Scientist: A proline sits in a short strand near the N terminus of our target, a replication protein from Gammaproteobacteria, and a 76-residue minibinder is modelled against it.

The target sequence is: MLWGAEGAFTPGISTPETRDVEALRLFQSFLCNSADERTKLSNVIMLWETVPKYSGEILNSVKNEELPNAHEVDFAIADHPFKMTLFPGTYYPTKNSKPLRRYPGAREQAVEQALIHLACDQAEMHRVDGETLYRVQFSIRDMARVLKAMGSTLSHAQVRQALEVLSSTIMTIKEGNDQRSSDKRHPILPSFDRIQSKEGLKQGKDVWRVQLHPLVSHAIRNVTYRQYPLSHTFGFTPYASYLIRQMHYLAPNISPAHPFTFRIQALRATTPGLNHKKISGSINALKRELEKMKVAGLLEDFHVEEIFPKRRPRGRPSPIDAEFTLHPGKDWIQHVMAGSRRMGENERTLGLPRSQRKARQETLPLL

The starting binder is: HHGYRIYEYYVTLTNARGRTRYLDLRIRVPEDASIEEILRAAERELRRLFRENGVARRGQERLLREILRMIRRLLR

How do they meet?

Colleague: All structures and binding effects here are predictions from computer-built interfaces, not measurements. The binder's first strand pairs with the target strand containing that proline, Pro11, while its second helix covers target Phe9, Pro11 and Ile13. Its second strand reaches target Trp3, Arg19 and the stretch from Arg348 to Gly351. This design is the current lead.

Scientist: The first trial combines Leu13→Ser, Val55→Ile and Leu74→Phe. Binder Leu13 rests against target Trp3, Phe9 and Pro11, Val55 against Trp3, and Leu74 against Ile13. What happens?

Colleague: Predicted binding is greatly reduced, and no reliable bound arrangement emerges. Serine may leave a gap in a hydrophobic cluster, though its effect can't be separated from the other mutations.

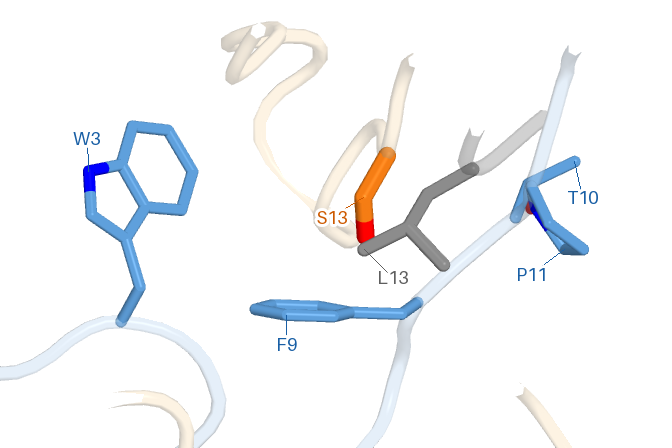
Binder Leu13→Ser, with the old side chain gray, the new one orange, and target Trp3, Phe9 and Pro11 blue. These views use one predicted model apiece and draw its polar contacts as dashes; only those that persist from model to model count as bonds in the text.

Scientist: What about Asn15→Tyr alone? That first-strand asparagine lies against target Phe9.

Colleague: It underperforms badly in silico. The binder can't be placed with confidence, so I can only infer that the large ring is hard to fit beside Phe9.

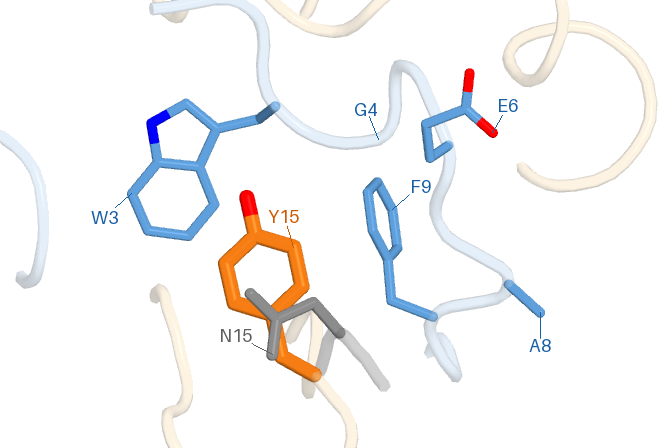
Binder Asn15→Tyr near target Trp3, Glu6 and Phe9.

Scientist: In the binder's second helix, Leu63 touches target Phe9 and Pro11. How does Leu63→Gln fare?

Colleague: It is expected to reduce affinity sharply, and the modelled complex is uncertain. Those nonpolar rings offer an amide little hydrogen bonding, so burying it is probably costly.

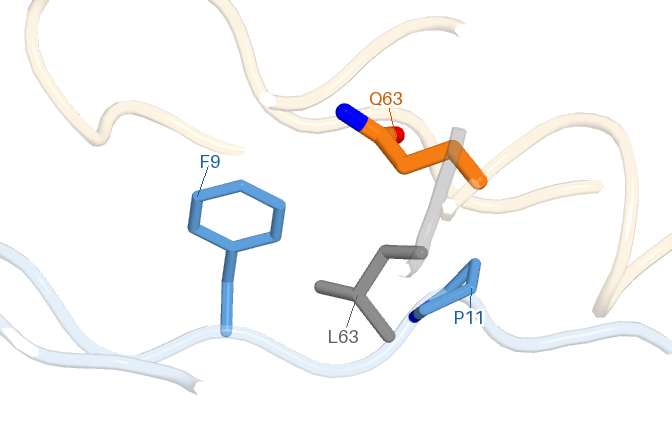
Binder Leu63→Gln beside target Phe9 and Pro11.

Scientist: Next come Thr12→Lys, Thr14→Phe and Gly54→Ile. The threonines make backbone hydrogen bonds with target Gly12 and Thr10, respectively, and the loop glycine grazes target Trp3.

Colleague: Together they greatly reduce predicted binding, leaving no trustworthy contacts to read. Threonine favors strands and glycine permits tight turns, so either the pairing or the loop could be disturbed.

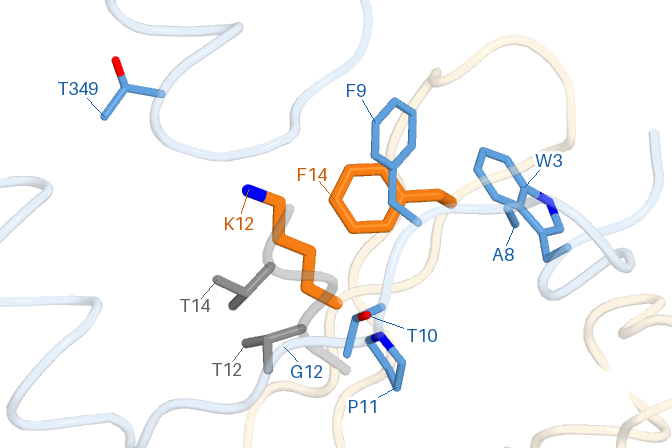
Binder Thr12→Lys and Thr14→Phe along target Thr10, Pro11 and Gly12.

Scientist: And Thr12→Glu, Tyr22→Glu and Arg76→Gln? Binder Thr12 pairs with target Gly12, and the terminal arginine has no lasting contact. Binder Tyr22, on the second strand, lies against target Ser14, Arg19, Glu22 and Leu350, with backbone bonds to Thr349 and Gly351.

Colleague: A large reduction in affinity is expected, with no dependable placement. Trading a ring for a negative charge near target Glu22 may contribute, but this trial doesn't isolate it.

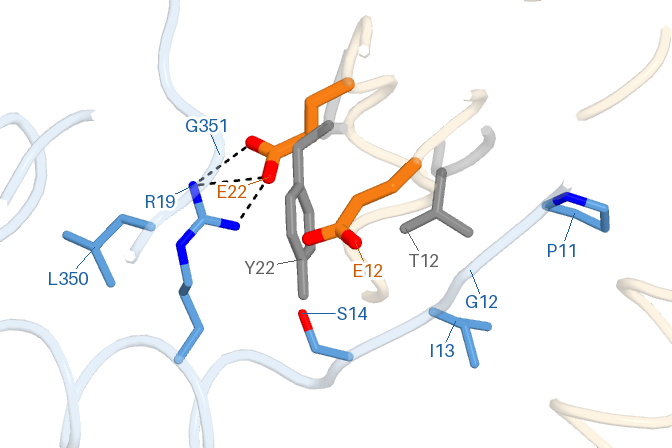
Binder Tyr22→Glu and Thr12→Glu with target Gly12, Ser14, Arg19 and Leu350.

Scientist: Suppose those same strand contacts change through Thr12→Ser and Tyr22→Trp, along with Arg17→His in a loop position that doesn't consistently reach the target.

Colleague: That underperforms by a wide margin in silico. The serine keeps the bonds to target Gly12, but the tryptophan only hydrogen-bonds to target Gly351, without the tyrosine's packing. Binder Arg21 leaves target Arg348, while binder Glu8 gains a salt bridge to target Arg127. The binder may have shifted, though which mutation is responsible is unclear.

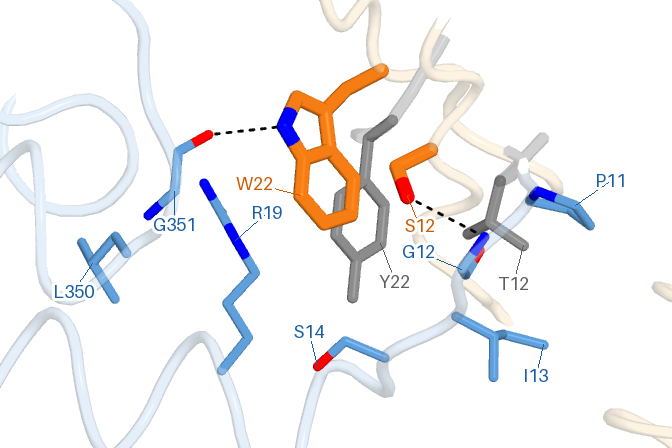
Binder Tyr22→Trp and Thr12→Ser with target Gly12, Ser14, Arg19 and Gly351.

Scientist: How about Arg5→Lys, Tyr22→Pro and Val55→Ile? The first-strand arginine has no stable target partner, the tyrosine spans target Ser14 and Leu350, and the loop valine meets target Trp3.

Colleague: Predicted binding is reduced. The isoleucine still meets Trp3, but the proline touches only target Pro353. Proline lacks both an aromatic ring and a backbone NH, which plausibly explains the lost packing and hydrogen bonds.

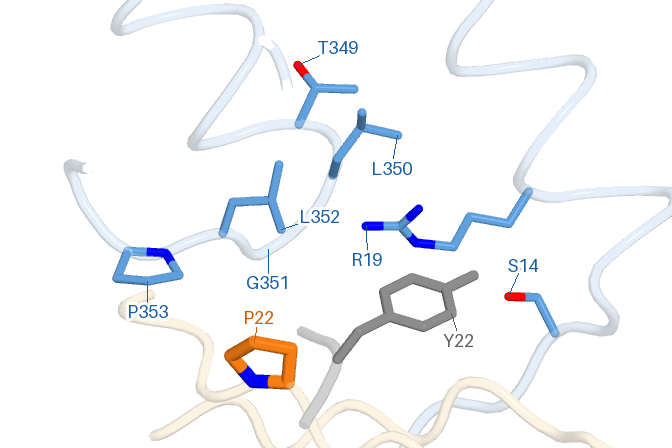
Binder Tyr22→Pro near target Thr349, Gly351 and Pro353.

Scientist: Now take Ala16→Thr, Leu63→Glu and Glu66→Lys. The loop alanine brushes target Glu6 and Ala8. Both helix residues touch target Pro11, and the leucine also touches Phe9.

Colleague: This set is expected to reduce affinity greatly. Both helix positions keep their partners, but binder Arg62 loses its hydrogen bond to the target Phe9 backbone, and binder Met70 leaves Pro11. A carboxylate against nonpolar rings is one likely contributor.

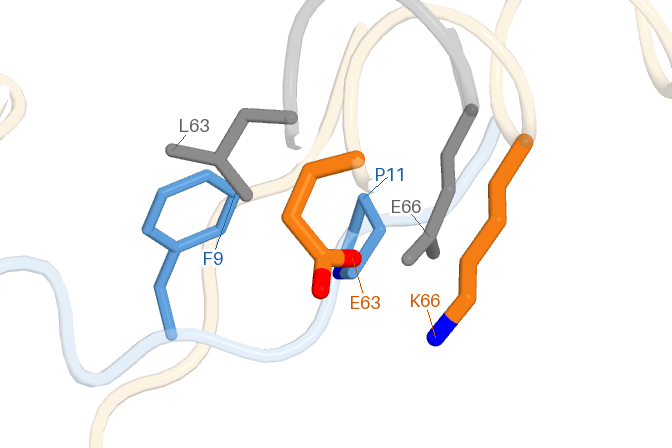
Binder Leu63→Glu and Glu66→Lys beside target Phe9 and Pro11.

Scientist: What of Tyr10→Trp, Ala56→Val and Ile67→Gln? Binder Tyr10 pairs its backbone with target Ser14 and contacts Pro16 and Arg19. The loop alanine skims target Gly4, and the helix isoleucine covers target Pro11.

Colleague: The variant heavily underperforms in silico, yielding no convincing complex. Crowding by the larger ring or added polarity over Pro11 could be at fault.

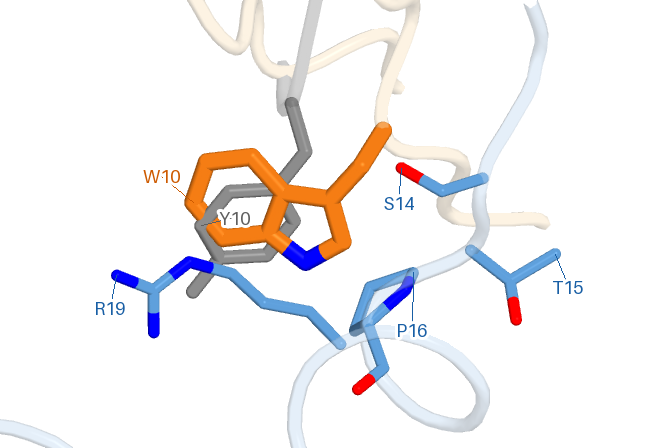
Binder Tyr10→Trp near target Ser14, Pro16 and Arg19.

Scientist: What does Val55→Ile do by itself, where the valine leans on target Trp3?

Colleague: Predicted binding is essentially unchanged, so the current lead keeps valine. Isoleucine makes the same contact, suggesting that the earlier losses involving it owe more to the accompanying mutations.

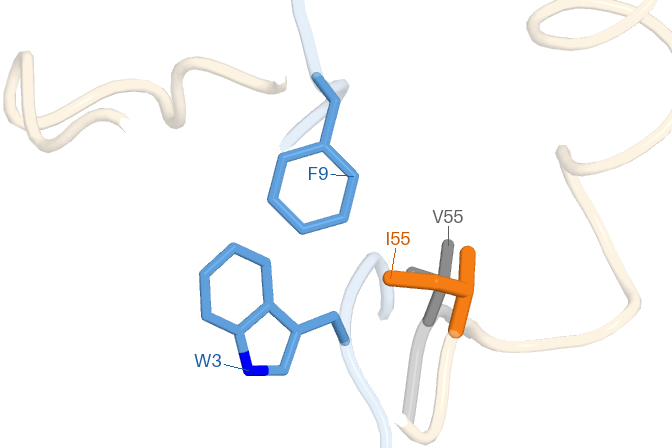
Binder Val55→Ile beside target Trp3 and Phe9.

Scientist: Back at the binder leucine over target Phe9 and Pro11, what does Leu63→Trp give?

Colleague: Reduced predicted binding. Tryptophan keeps those partners, reaches target Ala8 and hydrogen-bonds to the Phe9 backbone. However, binder Arg62 loses its own bond there, and binder Met70 comes off Pro11. The extra bulk seems to displace useful neighbors.

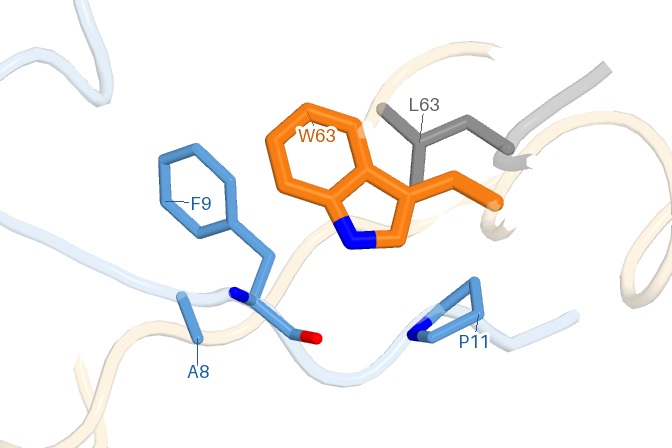
Binder Leu63→Trp with target Ala8, Phe9 and Pro11.

Scientist: Consider Tyr9→Phe, Thr12→Gln and Val55→Ile. The original residues meet target Ile13, Gly12 and Trp3, respectively.

Colleague: Affinity is expected to be much reduced, and the binder's position is unresolved. Since Val55→Ile is neutral alone, the first-strand mutations are the likelier cause.

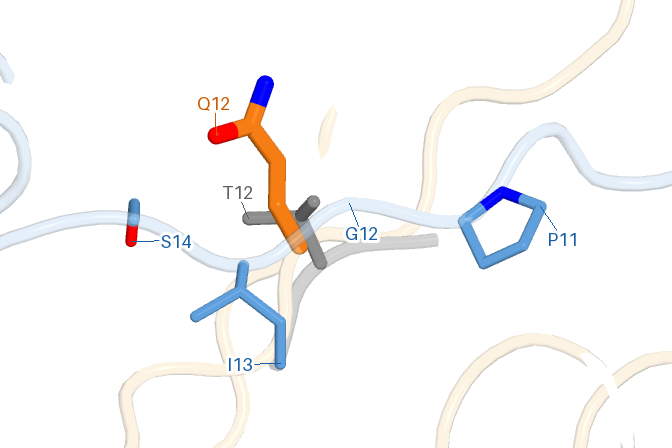
Binder Thr12→Gln near target Pro11, Gly12 and Ile13.

Scientist: Another trial joins Tyr22→Trp, Arg62→Lys and Leu63→Phe. The tyrosine sits among target Ser14, Arg19, Glu22 and Leu350, the arginine bonds to target Phe9, and the leucine covers Phe9 and Pro11.

Colleague: It underperforms the current lead in silico. Tryptophan preserves the tyrosine's contacts and adds packing against target Thr18 and Thr349. But lysine loses the Phe9 bond, and although phenylalanine keeps the leucine's partners, binder Met70 again leaves Pro11. Losses along the helix may outweigh any gain.

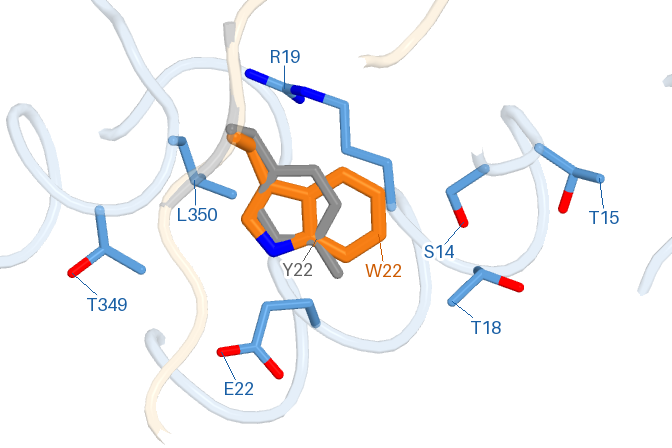
Binder Tyr22→Trp among target Ser14, Thr18, Arg19, Glu22 and Leu350.

Scientist: And Tyr22→Trp with Asn53→Gln and Ile71→Val? The tyrosine has those same partners. The first-helix asparagine lightly contacts target Trp3, as the second-helix isoleucine does target Ile13.

Colleague: This outperforms in silico and becomes the current lead, with all three mutations carried forward. Tryptophan again adds target Thr18 and Thr349 to its packing while keeping the backbone bonds. Glutamine rests against target Gly351 and hydrogen-bonds to its backbone, and valine remains peripheral. The broader ring and new bond may both help, but neither is isolated.

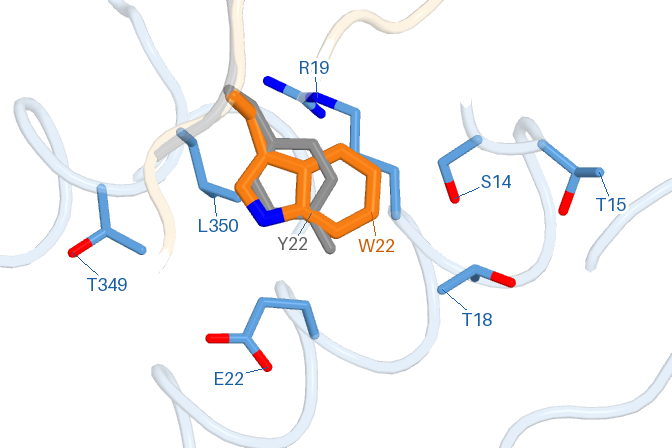
Binder Tyr22→Trp among target Ser14, Thr18, Arg19, Thr349 and Leu350.

Scientist: On that background, what about Tyr9→Gln? This first-strand tyrosine lies against target Ile13.

Colleague: It is expected to enhance affinity, and it joins the current lead. Glutamine still touches Ile13 and adds a hydrogen bond to the backbone of target Ser14. Binder Trp22 also gains a bond to Ser14, although binder Gln53 loses its packing against target Gly351 and binder Arg58 loses a bond to target Ala5. The polar contacts around Ser14 probably more than compensate.

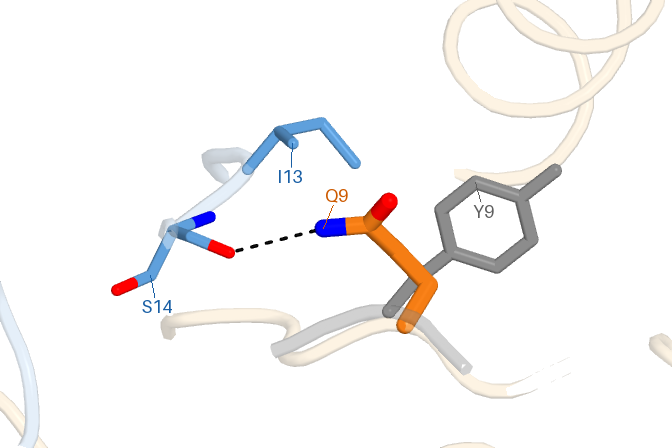
Binder Tyr9→Gln beside target Ile13 and Ser14.

Scientist: Which design is best overall?

Colleague: The one carrying Tyr9→Gln, Tyr22→Trp, Asn53→Gln and Ile71→Val. Its predicted binding is greatly improved over the start, and its interface is confidently modelled.

Its sequence is: HHGYRIYEQYVTLTNARGRTRWLDLRIRVPEDASIEEILRAAERELRRLFREQGVARRGQERLLREILRMVRRLLR

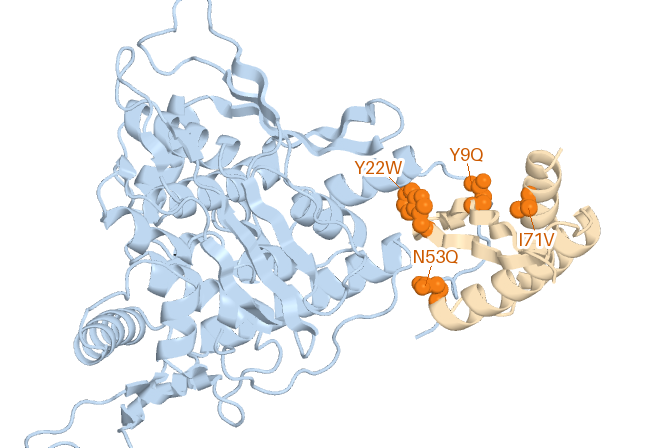
The whole final complex, with the target pale blue, the binder pale orange, and side chains that differ from the start as orange spheres.

Scientist: So what does this target want from a binder?

Colleague: The predictions favor a strand that pairs binder Tyr10, Thr12 and Thr14 with target Ser14, Gly12 and Thr10, with glutamine at binder position 9 adding a hydrogen bond. Every trial replacing binder Thr12 underperforms badly, though always alongside other mutations.

They also favor nonpolar cover for target Trp3, Phe9, Pro11 and Ile13, supplied by binder Leu13, Leu63, Ile67, Met70 and Leu74, with binder Arg62 bonding to the Phe9 backbone. Both size and polarity appear to matter at binder position 63, where leucine outperforms glutamine and tryptophan in silico.

At binder position 22, they favor an aromatic ring with backbone bonds to target Thr349 and Gly351. Tryptophan comes out ahead there only in combination with binder Gln53 and Val71. The predictions argue against tyrosine at binder position 15 and, less directly, against proline or glutamate at 22, charge at 63, and polar replacements at 13 or 67.